# Nanobody substitutions against a molybdopterin synthase subunit

The target is the molybdopterin synthase sulfur carrier subunit from core chlorophytes.

Target sequence: MVDVTVLFFARSRELSGTSEARISLQPGSTTKTLMQQLLSQYPQLEELQGNFVFSLNQEYLGVDEEQQLKSGDEVAVIPPISGG

Starting nanobody, numbered sequentially along the chain: QVKLEESGGGLVQAGGSLRLSCAASGSISSLVEIGWFRQAPGKEREFVADIMIRNGGTYYADSVKGRFTIYRDNYKNTVYLQMNSLKPEDTAVYYCNARGLSRAATYWGQGTQVTVSS

Predicted structure:
Amino acid sequence: MVDVTVLFFARSRELSGTSEARISLQPGSTTKTLMQQLLSQYPQLEELQGNFVFSLNQEYLGVDEEQQLKSGDEVAVIPPISGG
Amino acid sequence: QVKLEESGGGLVQAGGSLRLSCAASGSISSLVEIGWFRQAPGKEREFVADIMIRNGGTYYADSVKGRFTIYRDNYKNTVYLQMNSLKPEDTAVYYCNARGLSRAATYWGQGTQVTVSS
């Protein structure tokens, strides 16, 4: 199992009901696998689907960037700026 | 390290206004968000409002939407909470909170008391 810490900010913290969560994933899981797990476990995050950004270990990921996860990784969920 | 200093609390009549300030110093470029939480006597600390540093996005608890406004002065590295139409239930110690991209990057001010009399 791969155990990662997810940090929720702003709207994602409100929708998830927590500032952080520990998520267990299968070996070989990626940031895209994590996205799917988070939407399953925290369905209200669907409000932000496709519009939030990940940071992996304090480095922002690009729009199409997928990274393999390992135990101890920290992933931040950064929601978009709300309507303008 | 980030240091947060709150000010602006006090006693105000219901329906009145106050503006809280949170001055941030130190490694502030690494922060994701700065915001406010409050804790009333006998209650758990609750989220009030925050602002995302990079894009300026703001988020509010339902109980304060339309009454409170959070905003930032980039030149002074200060975040403000304008509190209008205050109610006795807004009485609490208000804490500034800043968070960066890691679990360890979580910072709190010492709090400022807001008391709203009926």

All structures and binding outcomes here are computed predictions, not measurements.

## Trial 1: E33Y, N55F, R103N

Problem: The starting nanobody is the first parent, the design to beat. What happens with E33Y in CDR1, N55F in CDR2 and R103N in CDR3?

Solution: Computed binding goes down sharply, and no reliable complex emerges. In the parent, E33 forms a salt bridge with target R13, N55 rests against target I81, and R103 pairs with target E20. Removing charges that complement the target is a plausible cause, though no single substitution can be blamed.

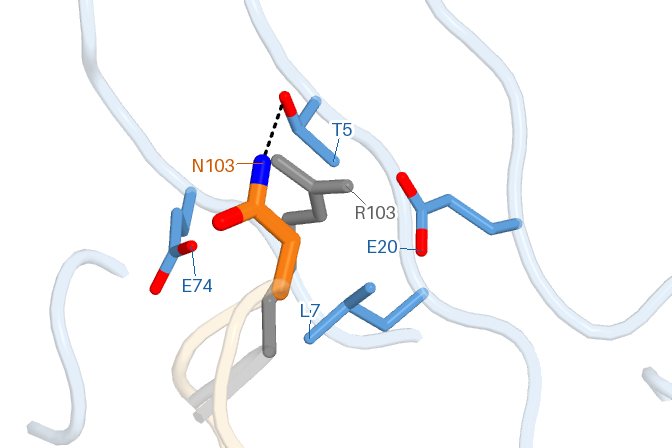
R103N near target L7, E20 and E74, with the old side chain gray, the new one orange and target residues blue. Throughout, dashed lines are the polar contacts of just the one model drawn; only those that persist from model to model count as bonds in the text.

## Trial 2: Y59R, L101Y, S102D

Problem: How does the nanobody fare with Y59R in CDR2, plus L101Y and S102D in CDR3?

Solution: It underperforms badly in silico, with no dependable binding geometry. The parent's Y59 lies against target A10 and R11, L101 against target S55, Q58 and Y60, and S102 against target Q58. Arginine might be repelled by target R11, and tyrosine might crowd the leucine's site.

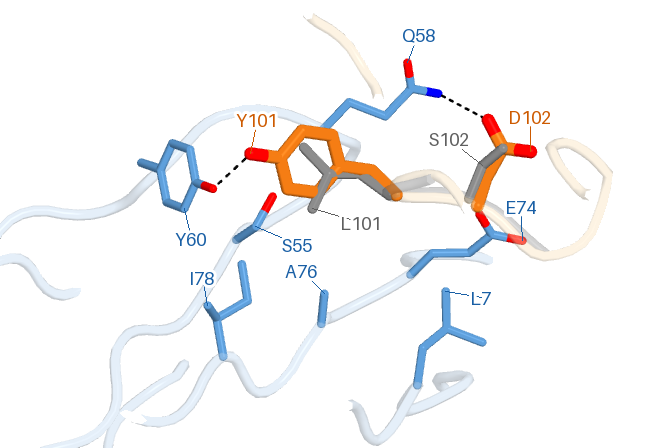
L101Y and S102D near target S55, Q58, Y60 and E74.

## Trial 3: G56D, Y59N

Problem: What follows from G56D and Y59N, both in CDR2?

Solution: Computed binding goes up, and this variant becomes the parent. Position 56 makes no lasting target contact before or after. Y59 packs against target A10 and R11 and hydrogen-bonds to the backbone of target P80, whereas N59 only grazes target A10, R11, R13 and E14. These sparser contacts do not explain the gain.

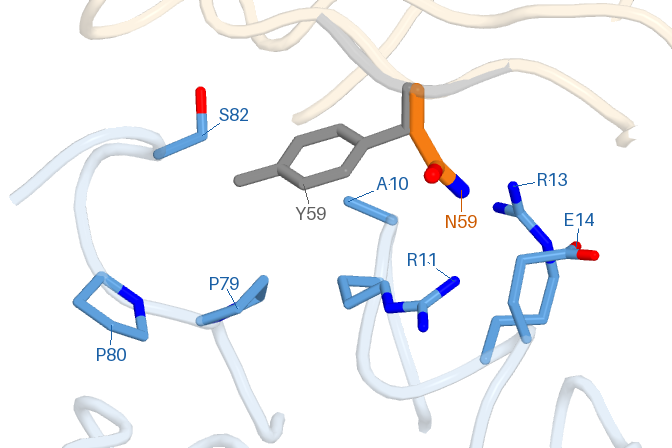
Y59N near target A10, R11, R13, E14 and P80.

## Trial 4: M52F, R99I

Problem: Does it help to combine M52F in CDR2 with R99I in CDR3?

Solution: The pair is predicted to be severely damaging, leaving the binding mode uncertain. The parent's M52 nestles against target A10 and P79, where a rigid ring may fit poorly. R99 packs on target F9 and hydrogen-bonds to the backbone of target F8 and S19, which isoleucine's side chain cannot do.

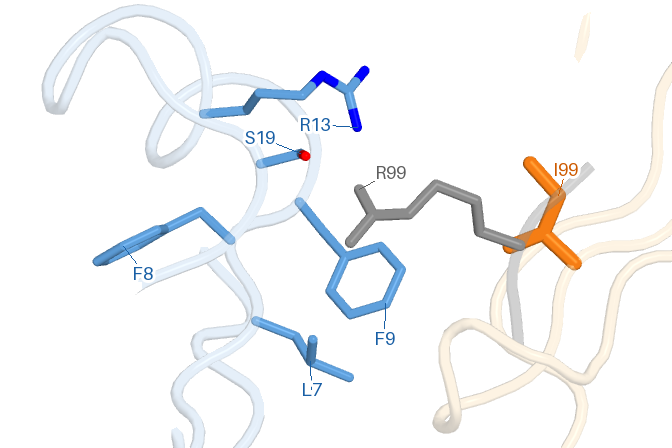
R99I near target F8, F9, R13 and S19.

## Trial 5: V32P, R99F

Problem: What about V32P in CDR1 together with R99F in CDR3?

Solution: This variant is expected to be a much weaker binder, and it cannot be placed reliably on the target. In the parent, V32 and R99 both touch target F9. Phenylalanine could stack there in principle, but it lacks arginine's hydrogen-bond donors, and proline may distort CDR1.

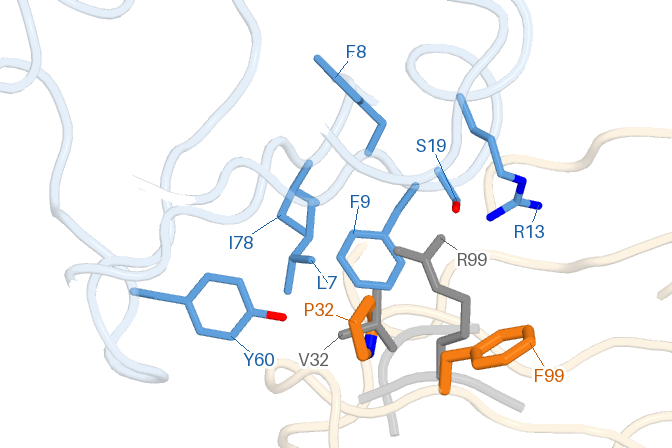
R99F and V32P near target F8, F9, S19 and I78.

## Trial 6: G57A, N59Y, R103P

Problem: Where do G57A and N59Y in CDR2, with R103P in CDR3, take the design?

Solution: Computed binding drops steeply. A57 gains a faint touch on target I81, and Y59 again packs against target A10 and R11. P103 lies against target L7 and E74 but loses arginine's salt bridge to target E20 and its backbone hydrogen bond to target E74. The added packing may not repay those polar losses.

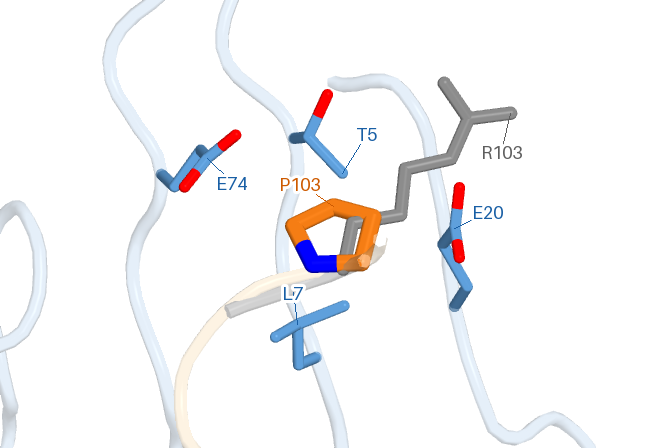
R103P near target L7, E20 and E74.

## Trial 7: D50G, G100P

Problem: What is the effect of D50G in CDR2 and G100P in CDR3?

Solution: The variant falls far below its parent in silico, without a convincing docked structure. Glycine cannot replace the salt bridge from D50 to target R13. G100 only brushes target F9, but proline there could force CDR3 into another shape.

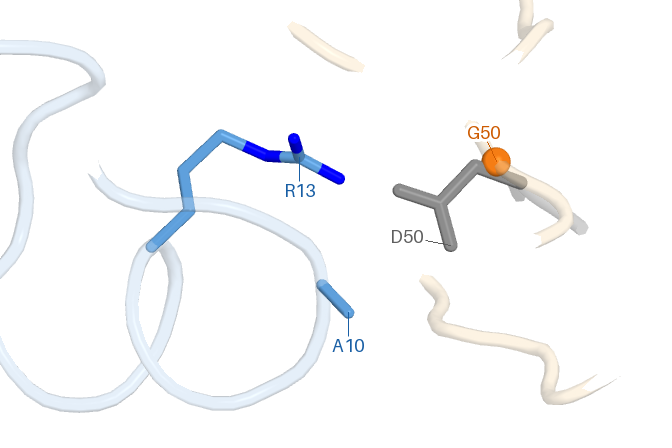
D50G near target A10 and R13.

## Trial 8: R54A, R103P

Problem: How does R54A in CDR2 combine with R103P in CDR3?

Solution: The result is expected to be a weaker binder. A54 gives up light contact with target V53 and Y60. P103 again packs against target L7 and E74 while forfeiting the salt bridge and backbone hydrogen bond, which looks like the greater loss.

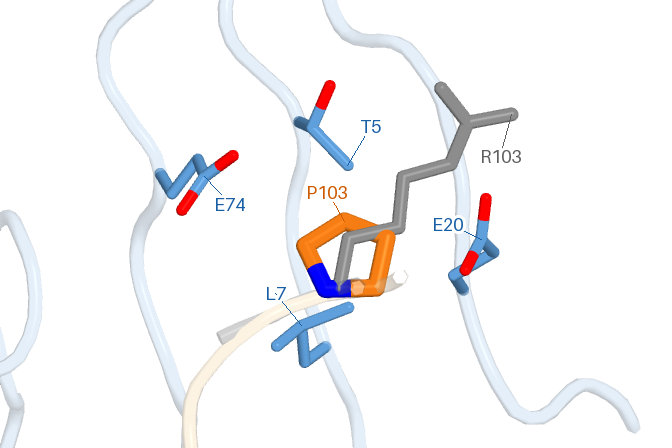
R103P beside target T5, L7, E20 and E74.

## Trial 9: I53V, N55D, N59Y

Problem: What do I53V, N55D and N59Y, all in CDR2, accomplish?

Solution: Computed binding goes down. Binder position 53 stays clear of the target, D55 keeps asparagine's contact with target I81, and Y59 packs against target A10 and R11. Elsewhere, the binder's R103 comes close to target R22. That repulsion, or a charge beside the nonpolar isoleucine, could contribute.

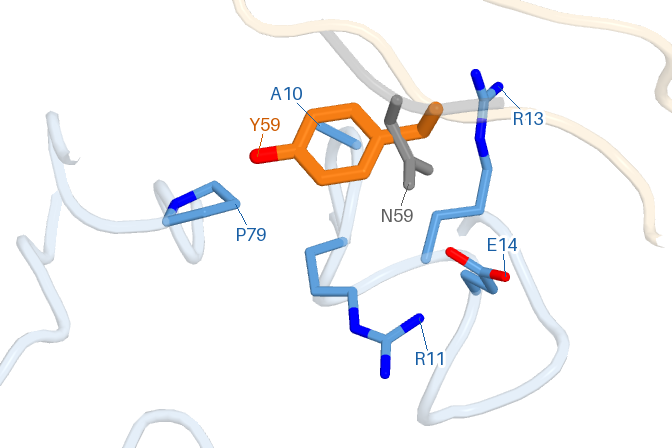
N59Y near target A10, R11, R13 and E14.

## Trial 10: D50N, N59E, R99A

Problem: Suppose CDR2 takes D50N and N59E while CDR3 takes R99A. What results?

Solution: The combination is predicted to be highly damaging. Neutral N50 only skims target R13, the binder's E59 sits near the like-charged target E14, and A99 loses the hydrogen bonds to the target backbone. Framework residue F47 also leaves target R13, and R103 loses its hydrogen bond to target E74, suggesting wider loosening.

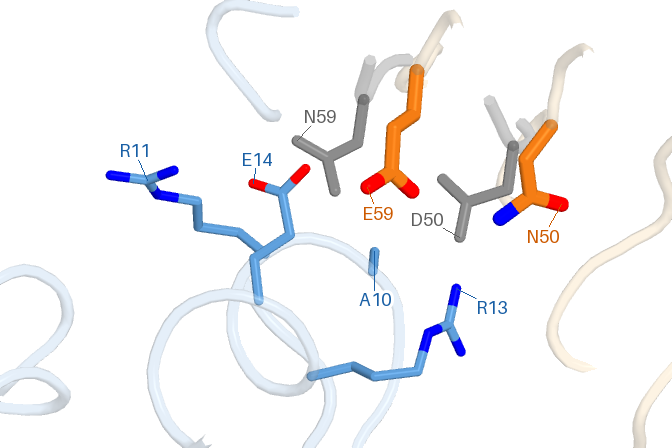
N59E and D50N near target A10, R11, R13 and E14.

## Trial 11: I34V, R54A

Problem: What comes of I34V in CDR1 alongside R54A in CDR2?

Solution: Both are predicted to be tolerated together, with essentially no change, so the parent stays. Position 34 makes no stable target contact, and A54 sheds only glancing contact with target V53 and Y60. This suggests that R103P accounts for the decline in trial 8.

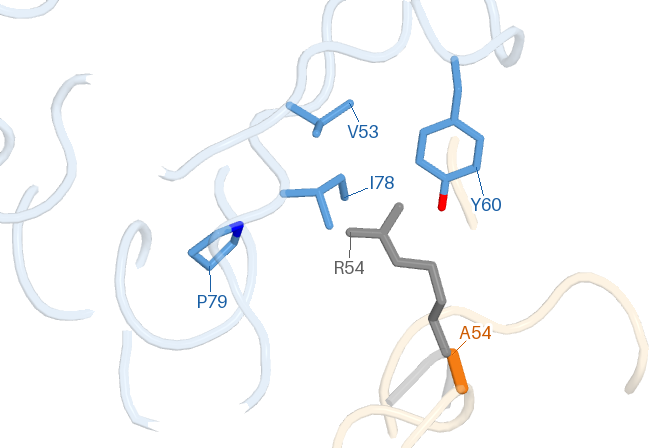
R54A near target V53 and Y60.

## Trial 12: V32F, R103H

Problem: How do V32F in CDR1 and R103H in CDR3 compare with the parent?

Solution: The variant underperforms in silico. F32 reaches target I78 as well as F9, and the binder's L101 gains contact with target F9. H103 keeps the backbone hydrogen bond to target E74, but trades packing on target L7 and the salt bridge to target E20 for a hydrogen bond to that glutamate. The lost charge pair may outweigh the new packing.

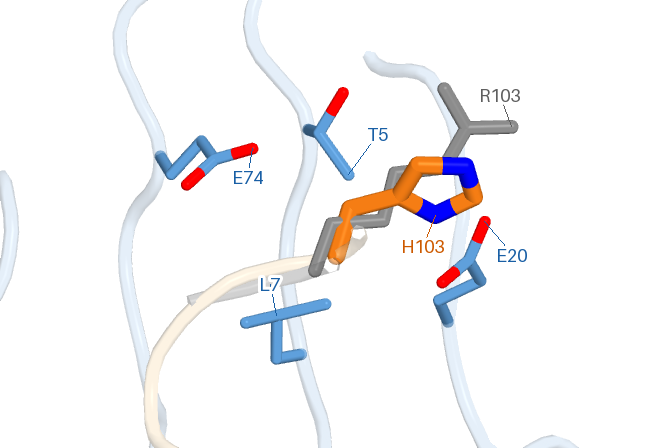
R103H near target L7, E20 and E74.

## Trial 13: E33G, L101R, S102N

Problem: What should we expect from E33G in CDR1, with L101R and S102N in CDR3?

Solution: Computed binding falls a long way, and no trustworthy complex forms. Glycine removes the side chain that packs on target F9, hydrogen-bonds to the backbone of target A10 and pairs with target R13. Arginine may also suit leucine's place against target Q58 and Y60 poorly, while position 102, beside target Q58, grows larger.

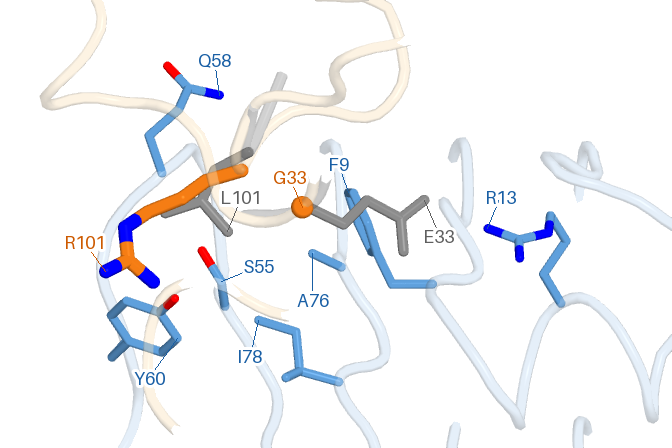
L101R and E33G, overlaid on the parent's pose, near target F9, R13, Q58 and Y60.

## Trial 14: M52L, R103P, A104R

Problem: What happens when M52L in CDR2 joins R103P and A104R in CDR3?

Solution: This variant outperforms the parent in silico and replaces it. L52 keeps methionine's contact with target A10 and touches target I78 in place of P79. P103 again loses the polar contacts while packing on target L7 and E74. Now, however, R104 forms a salt bridge with target E74, where alanine made no lasting contact. That may offset proline's cost, although M52L could also contribute.

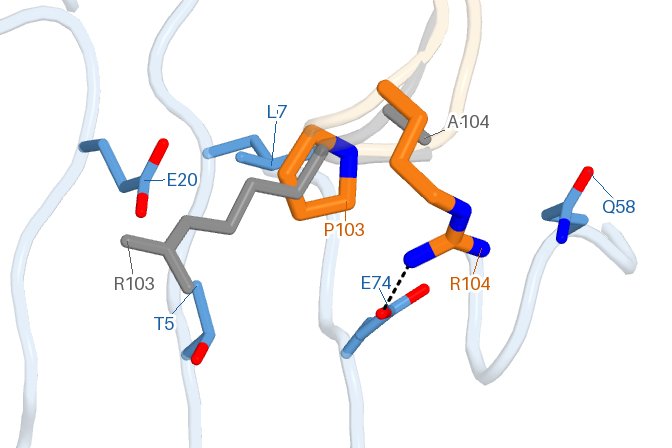
R103P and A104R near target L7, E20 and E74.

## Trial 15: E33Y, D50Y, R104H

Problem: What is the verdict on E33Y in CDR1, D50Y in CDR2 and R104H in CDR3?

Solution: A far weaker binder is expected, with no well-defined pose. The parent's E33 and D50 pair with target R13, and R104 with target E74. Bulky, largely uncharged rings presumably cannot stand in for these salt bridges.

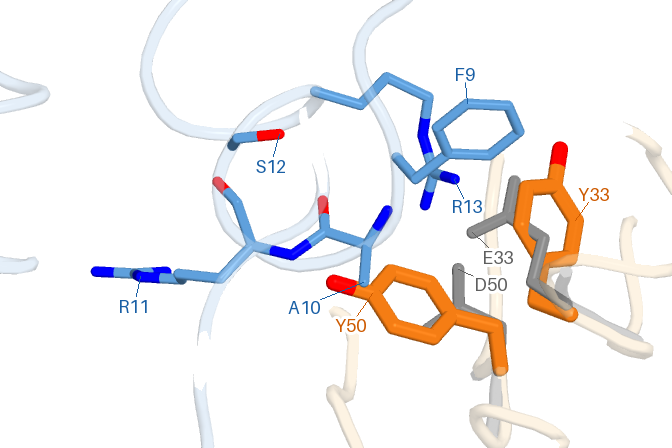
E33Y and D50Y, overlaid on the parent's pose, near target F9, A10 and R13.

## Trial 16: S30K, A105L

Problem: What do S30K in CDR1 and A105L in CDR3 bring?

Solution: The pair is predicted to be advantageous and is carried forward. Neither original residue holds a steady target contact. K30 forms a salt bridge with target E59, packs on target Q58 and hydrogen-bonds to its backbone, while L105 just brushes that glutamine. Elsewhere, S102 gains a hydrogen bond to target E74, N59 settles against target A10, and R99 against target S19. Lysine seems the likelier contributor, but it is not tested alone.

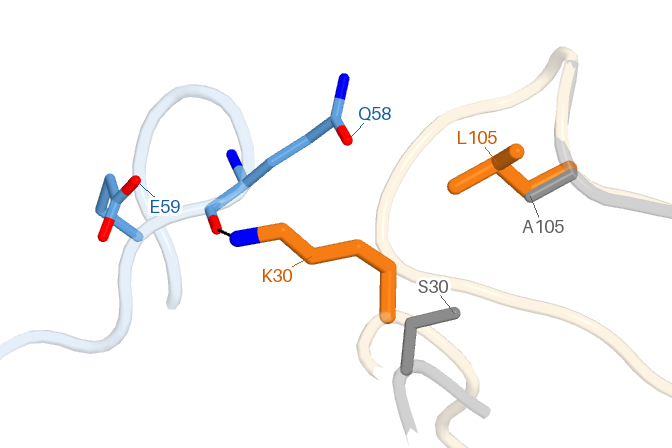
S30K and A105L near target Q58 and E59.

## Trial 17: V32Y, L52W, N55I

Problem: How does the new parent respond to V32Y in CDR1, with L52W and N55I in CDR2?

Solution: It underperforms greatly in silico, and its placement becomes unreliable. In the parent, V32 fits against target F9 and I78, L52 against target A10, I78 and P79, and N55 against target I81. Large aromatic rings may overfill this mostly nonpolar patch.

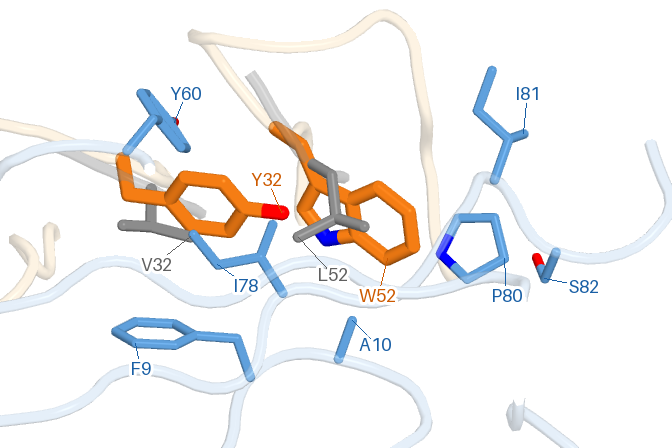
L52W and V32Y near target F9, A10, I78 and I81.

## Trial 18: N55T, G57I, L105E

Problem: What results from N55T and G57I in CDR2, plus L105E in CDR3?

Solution: Computed binding goes down heavily. T55 still packs on target I81, I57 grazes target P80 and S82 instead of I81, and E105, like leucine, skims target Q58. The striking loss is at the unchanged K30, which lets go of target Q58 and E59. The new glutamate might divert the lysine, or isoleucine might shift the pose.

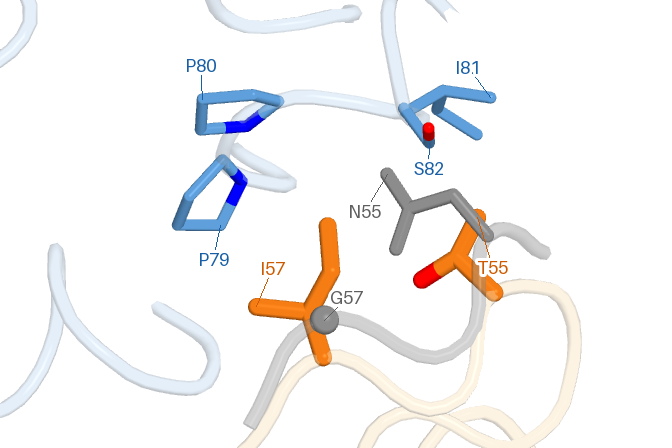
N55T and G57I near target P80, I81 and S82.

## The resulting design

The best design comes from trial 16 and carries S30K, M52L, G56D, Y59N, R103P, A104R and A105L. It is expected to be a much stronger binder than the start, and its interface is modelled with confidence.

Final sequence: QVKLEESGGGLVQAGGSLRLSCAASGSISKLVEIGWFRQAPGKEREFVADILIRNDGTNYADSVKGRFTIYRDNYKNTVYLQMNSLKPEDTAVYYCNARGLSPRLTYWGQGTQVTVSS

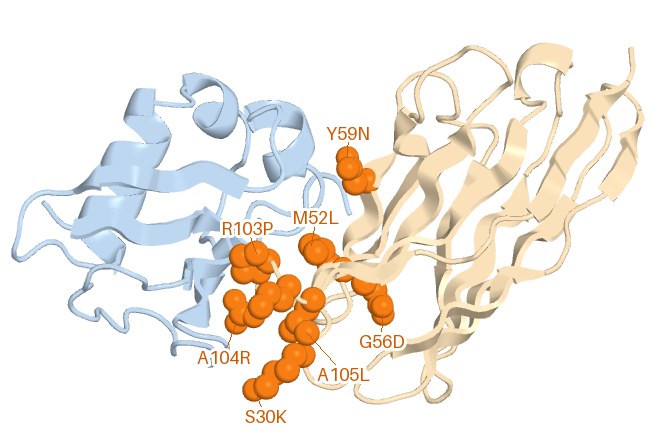
The final complex, with the target pale blue, the binder pale orange and side chains that differ from the start as orange spheres.

## What this target wants

The predictions favor complementary charges: acidic binder residues at 33 and 50 for target R13, lysine at 30 for target Q58 and E59, and arginine at 104 for target E74. They also favor keeping binder R99, which hydrogen-bonds to the backbone of target F8 and S19 despite lying near target R13.

Moderate aliphatic side chains appear to suit the packing sites: binder V32 and L52 around target F9, A10 and I78, and L101 against target Q58 and Y60. Small polar residues serve at binder positions 55, 59 and 102, while framework F47 covers target R13 and E14.

The predictions argue against large rings at binder positions 32 and 52, charges at 59, and removing the acids or R99. Giving up R103 succeeds only in the company of A104R and M52L. Because every trial combines substitutions, these preferences for individual positions remain inferences.